The starting design is a 92-residue minibinder set against the DNA mismatch repair protein MutT from Kaistia, or possibly one domain of it. All structures and binding outcomes here are computed predictions, and none has been measured.

Target sequence: MSVIRKNKVVLYATWRGKLLVFREPDFPEYGIQVPGGTMEAGETPVEAARREFSEETGLTAPAVMTLLGEREYRYAPPGGPERQHRRWFFHLALEGEFAESWEQMEMHPDSGGPPIRFALSWLDLPLGEALFGELDAMLDSLPALETAS

Starting design: GVEDFEYTPEEAAIMNRHIRLFRRYAGNGEQAFDIFVANLTPEERAELLDLIDRLVKRAGSDEPLSEEQKLEIAREIIEQGYEARVDKLGLD

This is the structural model for those sequences.
Amino acid sequence: MSVIRKNKVVLYATWRGKLLVFREPDFPEYGIQVPGGTMEAGETPVEAARREFSEETGLTAPAVMTLLGEREYRYAPPGGPERQHRRWFFHLALEGEFAESWEQMEMHPDSGGPPIRFALSWLDLPLGEALFGELDAMLDSLPALETAS
Amino acid sequence: GVEDFEYTPEEAAIMNRHIRLFRRYAGNGEQAFDIFVANLTPEERAELLDLIDRLVKRAGSDEPLSEEQKLEIAREIIEQGYEARVDKLGLD
């Protein structure tokens, strides 16, 4: 009964009532996602959140990031074993001005492989569509947000 | 190592497309890569081998490589890339 367990961070970066999302042009089957990733050895969840945000978006995380809570995500890939991700959800309230969309590349993905391309953009909250892999699990825990002017 | 290869955006897209094709066979354990290779079209196979040639030469090696040697490099890249995707998001 082998299970692989990982600690992950999931980041809800908001700006003017919108959520920062990405698609992977090279993996269209993933649909819409939010920034996040695996915590490294010795990192706190906050440290991992700050690092992953920068790596996947090219932006700098705000000084304050609010922990919303934790959720478990389980899946079993072909050939196993089952994976259990303990996800730490953070809210990042962004200020300033941002492009409507941009691309970022993660040059050195965890575990190897070619670079990963991220196509970043903004979606109005509340979302009219689901995120991949239950990444939307804690959107209902976001505080009231300032809407775009 | 294969982690040191430099990719253009187009080359990353090509390799990631092959990782997606490999996913079809990932449930076959240790035989998955060999089955993946056996099922490539001639065009997909040529594309992969040419990409390996470009990556290796850009990394500073001018040694001629056999097709078998190129496929072994591809195996390492593709298996690592697939594992990274399984760990990150859970491929279906």
């Amino acid at each position: 009964m082998s299970v692989i367990r990982k600690n992950k961070v999931v980041l809800y970066a908001t700006w003017r009532g919108k959520l920062l999302v990405f698609r992977e042009p090279d993996f269209p089957e993933y649909g819409i996602q939010v920034p996040g990733g695996t915590m490294e050895a010795g990192e706190t969840p906050v440290e991992a959140a700050r690092r992953e945000f920068s790596e996947e978006t090219g932006l700098t995380a705000p000084a304050v990031m609010t922990l919303l809570g934790e959720r478990e995500y389980r899946y079993a890939p072909p050939g196993g074993p089952e994976r259990q991700h303990r996800r730490w959800f953070f809210h990042l309230a962004l200020e300033g001005e941002f492009a409507e969309s941009w691309e970022q590349m993660e040059m050195h993905p965890d575990s190897g492989g070619p670079p990963i391309r991220f196509a970043l953009s903004w979606l109005d909250l509340p979302l009219g569509e689901a995120l991949f892999g239950e990444l939307d699990a804690m959107l209902d825990s976001l505080p009231a947000l300032e809407t775009a002017s | 190592g294969v982690e040191d290869f430099e990719y253009t955006p187009e080359e990353a897209a090509i390799m990631n497309r092959h990782i997606r094709l490999f996913r079809r066979y990932a449930g076959n354990g240790e035989q998955a890569f060999d089955i993946f290779v056996a099922n490539l079209t001639p065009e997909e196979r040529a594309e992969l081998l040419d990409l390996i040639d470009r990556l290796v030469k850009r990394a500073g090696s001018d040694e001629p490589l056999s097709e078998e040697q190129k496929l072994e490099i591809a195996r390492e890249i593709i298996e690592q890339g697939y594992e990274a995707r399984v760990d990150k998001l859970g491929l279906d």

The binder's helix 1 and nearby Tyr7 lie against target loops spanning Asp26 to Glu29 and Pro114 to Pro115. Helix 4 supplies a charged patch: its Glu83 and Asp87 pair with basic target residues, while its Arg85 and Lys88 pair with target Glu24 and Glu56. The binder's tail loop then rests on target Tyr30, Gln33 and Phe132. Each trial modifies the baseline, meaning the best design so far.

Trial 1 is Gln80→Asn/Leu91→Phe. Gln80 in helix 4 lies against target Gly112, and Leu91 in the tail against target Tyr30. The predicted effect on binding is neutral, and the baseline stays. Asn80 only grazes target Ser111, while Phe91 settles on target Tyr75, perhaps trading one aromatic partner for an equivalent one.

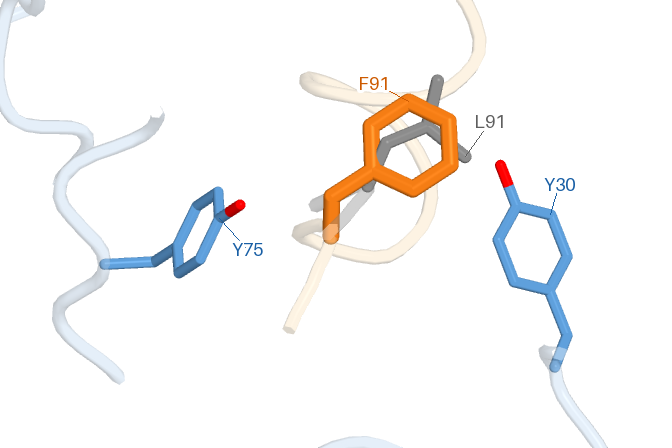
Leu91→Phe beside target Tyr30 and Tyr75, with the old side chain gray, the new one orange and target residues blue. Each close-up shows one of several predicted models, with close polar atoms joined by dashes; some don't hold up in repeat predictions, and the text doesn't count them.

Trial 2, Leu91→Asn, puts a polar amide where leucine meets target Tyr30. The variant is expected to associate about as readily as the baseline and is not kept. Asn91 finds no lasting partner, suggesting that the leucine's packing contributes little.

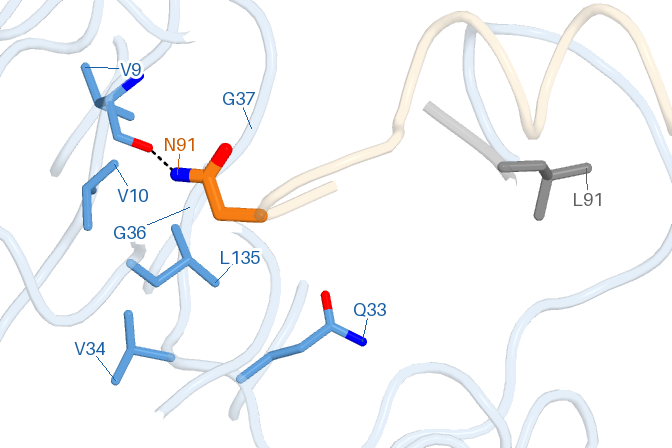
Leu91→Asn near target Gln33, Val34 and Leu135, with the old binder laid onto the new pose.

Trial 3 is Tyr7→Trp/Leu89→Asn, both in loops. Tyr7 rests on target Pro114 and Pro115, and Leu89 on target Gln33 and Phe132. The variant's modelled hold on the target is firmer, and it becomes the baseline. Trp7 keeps both prolines, while Asn89 only brushes target Gln33, Tyr73, Arg87 and Phe132. The broader indole may cover the proline rings better, but neither substitution is tested alone.

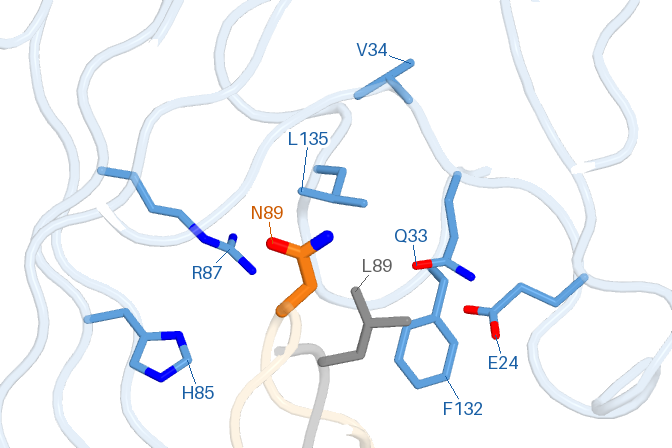
Leu89→Asn among target Glu24, Gln33, Arg87 and Phe132.

Trial 4, Glu83→Gln/Arg85→Tyr, alters helix 4. Binder Glu83 forms a salt bridge with target Arg83 and touches Ser111; binder Arg85 bridges to target Glu24 and touches Phe27. The pair compromises predicted affinity and is dropped. Gln83 keeps only faint contact, Tyr85 lies on target Tyr30, and binder Lys88 loses target Gly36 and Phe118. Removing the charge pairs is the likely cost, though each one's share is unknown.

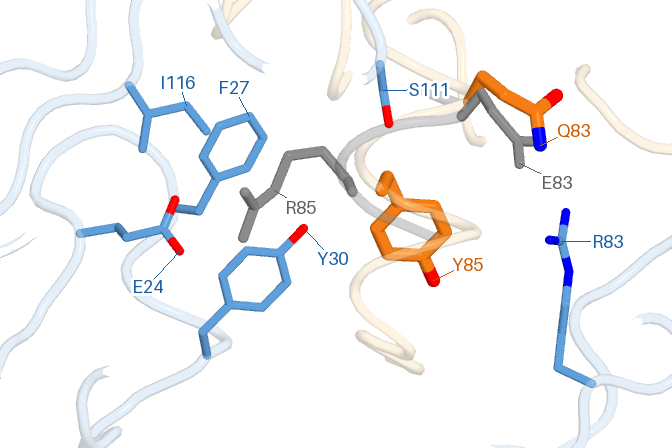
Glu83→Gln/Arg85→Tyr with target Glu24, Phe27, Tyr30 and Arg83.

Trial 5 is Tyr82→Leu/Asp87→Ser, also in helix 4. Tyr82 skims target Pro77 and Pro78, while Asp87 forms salt bridges with target Lys8 and Arg83. The computed effect is a reduction in binding, so the baseline stands. Leu82 has no stable contact. Ser87 makes backbone hydrogen bonds to target Lys8 and Thr38 but cannot pair charges. That loss may matter, even though binder Lys88 gains bridges to target Glu52 and Glu106, but Leu82 could equally be responsible.

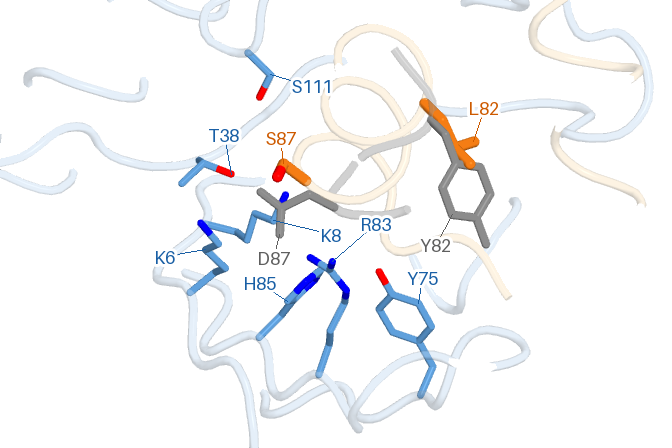
Tyr82→Leu/Asp87→Ser with target Lys6, Lys8, Thr38 and Arg83.

Trial 6, Asn16→Gln, lengthens a helix 1 amide that lies on target Asp26 and Phe27 and hydrogen-bonds to Asp26 and the Pro115 backbone. The predicted effect is favorable, and Gln16 joins the baseline. It gives up the hydrogen bond to Asp26, keeps the other contacts and adds target Pro114. The extra methylene plausibly fills the space between the target loops better.

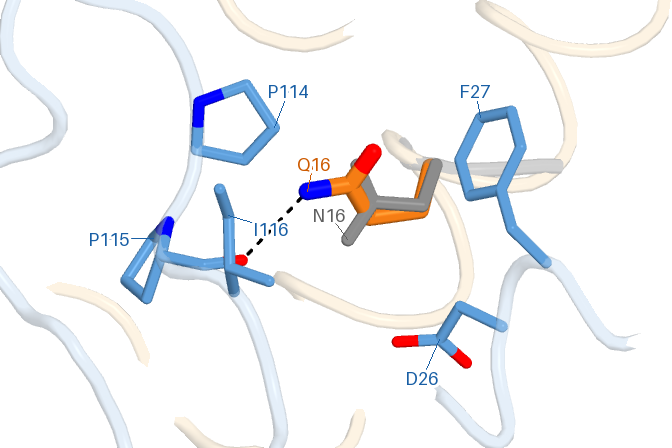
Asn16→Gln with target Asp26, Phe27, Pro114 and Pro115.

Trial 7 is Ala13→Arg/Arg23→His in helix 1. Ala13 just reaches target Asp26 and Arg117, and Arg23 pairs with target Glu29. The variant is predicted to associate as readily as the baseline, which is retained. Arg13 merely grazes Asp26, and His23 exchanges the salt bridge for contact with target Pro78. Both positions appear peripheral.

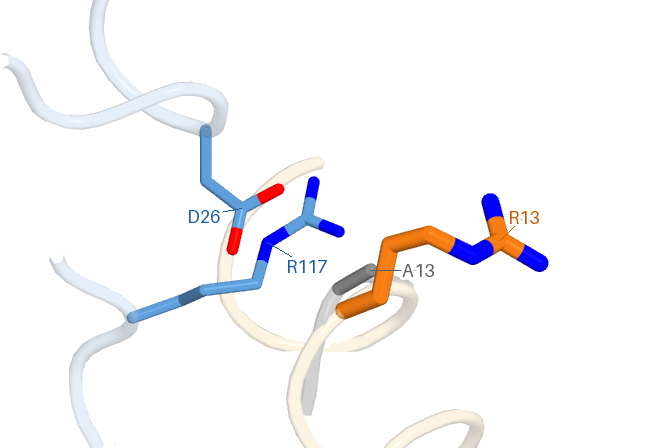
Ala13→Arg near target Asp26 and Arg117.

Trial 8 is Arg85→Trp/Asn89→Trp. In this baseline, Arg85 pairs with target Glu24 and lies on Phe27 and Ile116, while Asn89 hydrogen-bonds to target Glu24 and touches Tyr30 and Phe132. The modelled hold is far looser, and the pair is discarded. Trp85 engages target Phe27 and Tyr30, and Trp89 reaches target Gln33, Gly36, Phe132 and Leu135. Binder Lys88 picks up Glu24 but loses target Gly36 and Phe118. The bulky rings probably disrupt a polar network that their packing cannot replace.

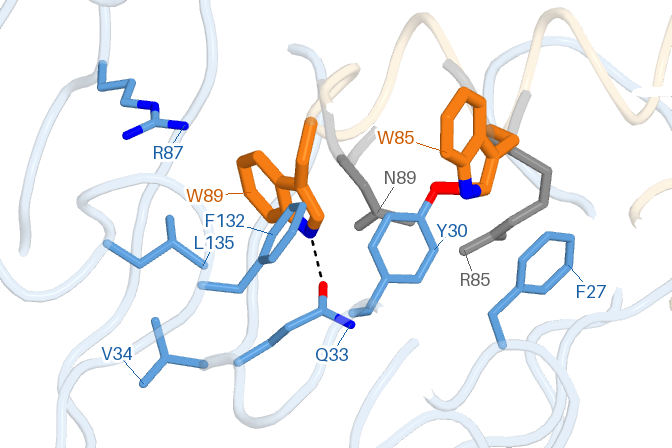
Arg85→Trp/Asn89→Trp among target Phe27, Tyr30, Gln33 and Phe132.

Trial 9, Glu83→Arg, reverses the charge of the residue that meets target Arg83 and Ser111. It lowers predicted affinity and is not kept. The new arginine still touches Ser111 but sits close to the target's own Arg83, and binder Asp87 loses its bridge to target Lys8. Repulsion in place of attraction is the likely cause.

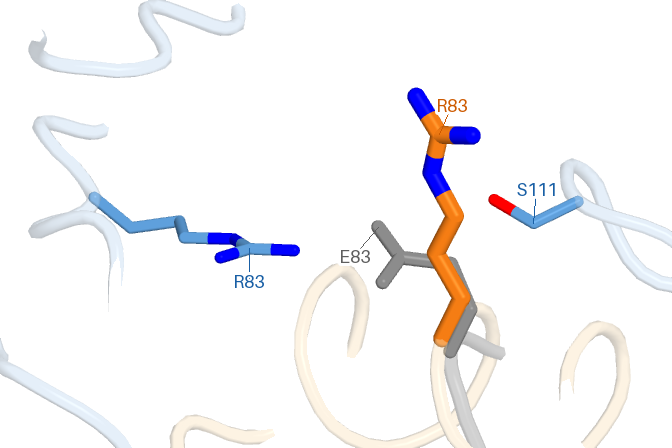
Binder Glu83→Arg beside target Arg83 and Ser111.

Trial 10 is Arg23→His/Ile77→Val. Arg23 bridges to target Glu29, and Ile77 in helix 4 lightly touches target Gly113 and Pro114. The computed effect on binding is neutral, leaving the baseline in place. His23 skims target Pro78, and Val77 keeps the same light contacts. The salt bridge from position 23 again looks dispensable.

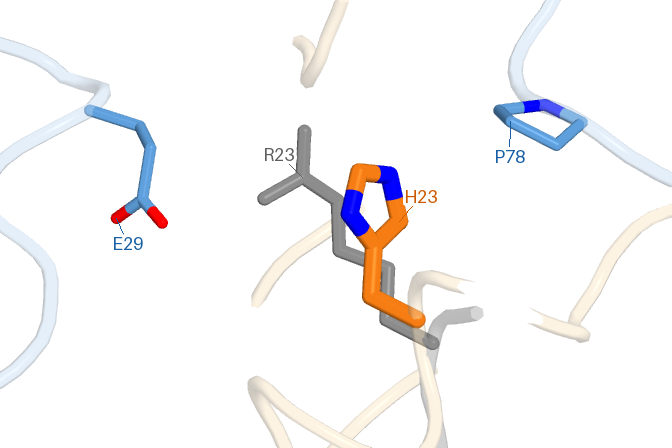
Arg23→His with target Glu29 and Pro78.

Trial 11, Arg20→Trp, replaces a helix 1 residue that lies along target Phe27 and pairs with Glu29. The predicted effect is detrimental, so Arg20 stays. Trp20 retains only the Phe27 contact, and farther away binder Asp87 loses its bridge to target Lys8. Arginine probably suits this acidic loop because it offers a positive tip as well as a chain to pack with.

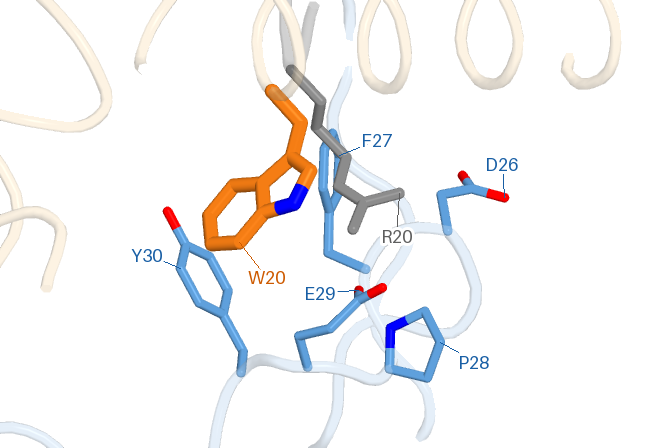
Arg20→Trp against the target stretch from Asp26 to Tyr30.

Trial 12 is Tyr82→Leu alone, removing the ring that skims target Pro77 and Pro78. The variant is expected to associate less readily than the baseline and is set aside. Leu82 makes no lasting contact with the target. So faint a lost contact hardly explains the result; the ring may help support the binder's own shape. This substitution could also account for trial 5 without any cost from Ser87.

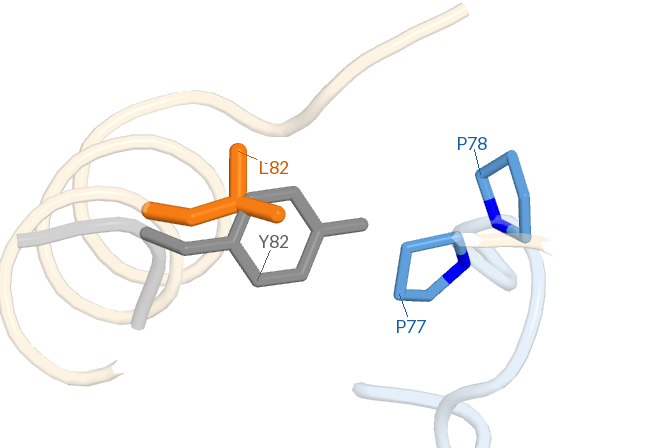
Tyr82→Leu beside target Pro77 and Pro78.

Trial 13 is Glu83→His/Leu91→Val. Binder Glu83 meets target Arg83 and Ser111, and Leu91 now covers target Tyr30 and Phe132. The modelled hold is much looser, and neither substitution is kept. His83 scarcely reaches target Arg83, Val91 keeps only Phe132, and binder Asp87 loses its bridge to target Lys8. Earlier trials point toward the missing acid, though valine may add to the loss.

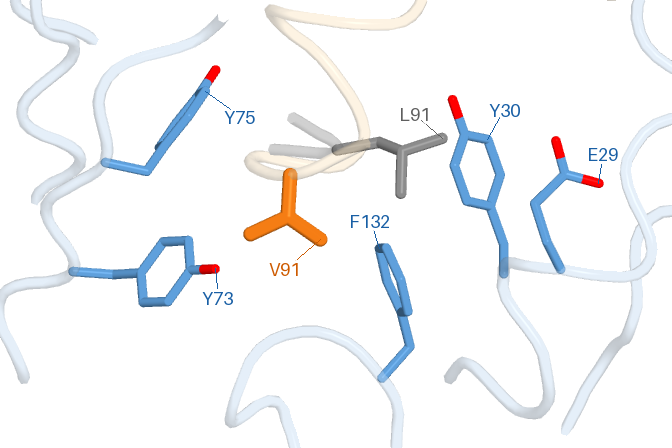
Leu91→Val with target Tyr30, Tyr75 and Phe132.

Trial 14, Arg20→Lys/Asp87→Glu, changes the shapes of charged side chains. Arg20 meets target Phe27 and Glu29, and Asp87 bridges to target Lys6, Lys8 and Arg83. The pair compromises computed affinity and is dropped. Lys20 preserves its partners and adds a hydrogen bond to the backbone of target Asp26. Glu87 hydrogen-bonds to target Thr38 and Ser111 but keeps a salt bridge only with Lys6. The longer acid may fit this basic cluster poorly, although its effect is not isolated.

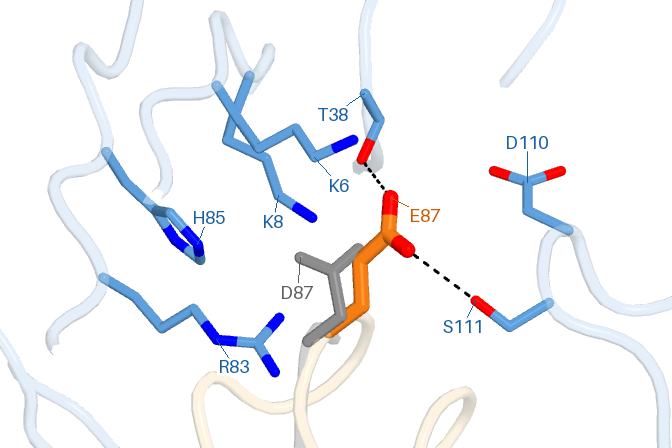
Asp87→Glu among target Lys6, Lys8, Thr38, Arg83 and Ser111.

Trial 15, Leu91→Ser, shrinks the tail residue lying on target Tyr30 and Phe132. Predicted binding is about the same, and the baseline is unchanged. Ser91 still touches Phe132, another sign that this position needs no large hydrophobic group.

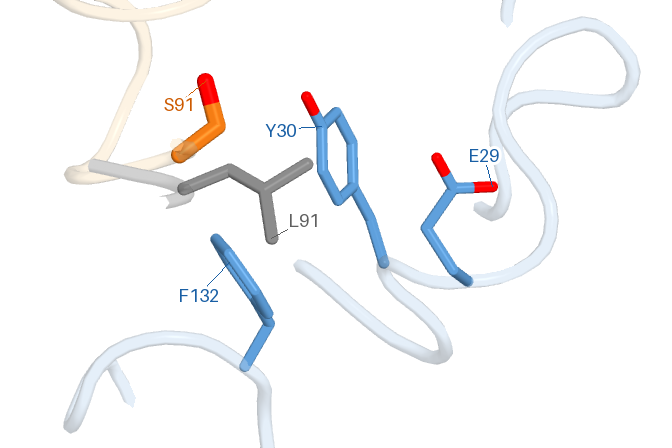
Leu91→Ser near target Glu29, Tyr30 and Phe132.

Trial 16 is Lys88→Arg/Asn89→Gly, where helix 4 meets the tail. Lys88 pairs with target Glu56, rests on Phe118 and hydrogen-bonds to the Gly36 backbone; Asn89 contacts target Glu24, Tyr30 and Phe132. The predicted effect is favorable, and both enter the baseline. Arg88 bridges target Glu24 and Glu56 while lying against Tyr30 and Phe118. Gly89 makes only light contacts, and binder Gly90 gains a backbone hydrogen bond to target Tyr73. The broad guanidinium may span the acids better while glycine lets the tail settle, but their contributions cannot be separated.

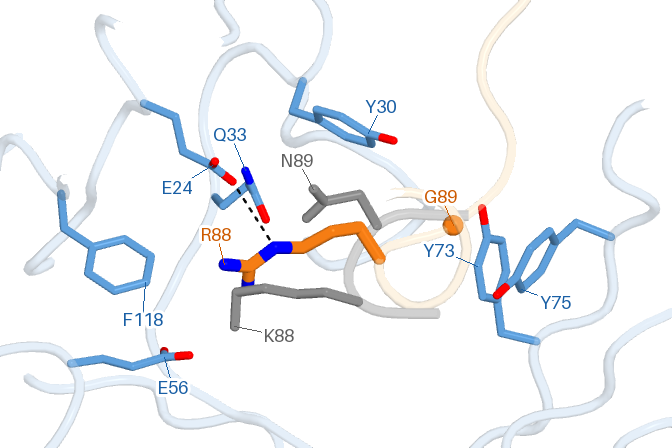
Lys88→Arg/Asn89→Gly with target Glu24, Tyr30, Glu56, Tyr73 and Phe118.

Trial 17, Gly81→Lys, adds a side chain where helix 4 just brushes target Gly112, Gly113 and Pro114. The variant is predicted to associate far less readily, so Gly81 stays. Lys81 hydrogen-bonds to target Ser111 and the backbone of Gly112 and Pro114, but binder Ala12, Gln16 and Ile19 lose contacts with target Pro114 or Pro115. The lysine seems to wedge this loop away from helix 1.

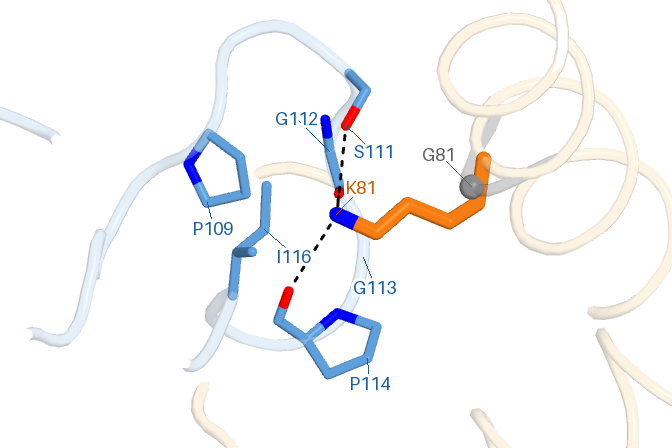
Gly81→Lys beside target Ser111, Gly112, Gly113 and Pro114.

Trial 18, Arg85→Glu, reverses a charge that pairs with target Glu24 amid Phe27, Tyr30 and Ile116. The modelled hold is looser, and the baseline stands. Glu85 still lies on the aromatic rings but faces the like charge of Glu24, and binder Arg88 loses target Tyr30 and Glu56. Repulsion probably unsettles the neighbouring contacts too.

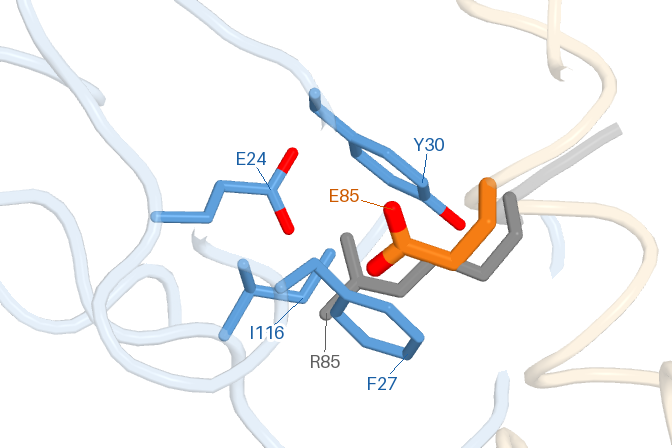
Arg85→Glu with target Glu24, Phe27, Tyr30 and Ile116.

The best design overall is the trial 16 variant, carrying Tyr7→Trp/Asn16→Gln/Lys88→Arg/Leu89→Gly relative to the start. It is predicted to bind far better than the starting design, with a confidently modelled interface.

Final design: GVEDFEWTPEEAAIMQRHIRLFRRYAGNGEQAFDIFVANLTPEERAELLDLIDRLVKRAGSDEPLSEEQKLEIAREIIEQGYEARVDRGGLD

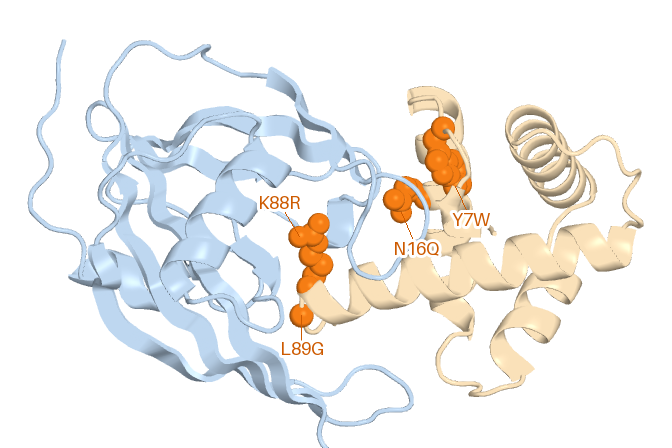
The whole final complex, with the target pale blue, the binder pale orange and side chains that differ from the start as orange spheres.

The predictions favor a binder whose helix 4 matches the target's charges. Binder Glu83 and Asp87 face the basic cluster of target Lys6, Lys8 and Arg83, while binder Arg85 and Arg88 meet the acidic site formed by target Glu24 and Glu56 and pack against nearby aromatics. Binder Val86, never varied, adds a backbone hydrogen bond to target Tyr75. Against the target's loops, the favored residues are Gln16 and Arg20, with Trp7 over the prolines and Gly81 leaving room. Tyr82 is worth keeping despite its light contact. Trp7, Arg88 and the flexible Gly89 are supported only by paired substitutions.

Binder positions 13, 23, 77 and, in most trials, 91 tolerate the changes tried without predicted gain. The predictions argue against removing or reversing the helix 4 charges, replacing Arg20 or Arg85 with an aromatic ring, and placing a long side chain at position 81, even where such changes create new contacts.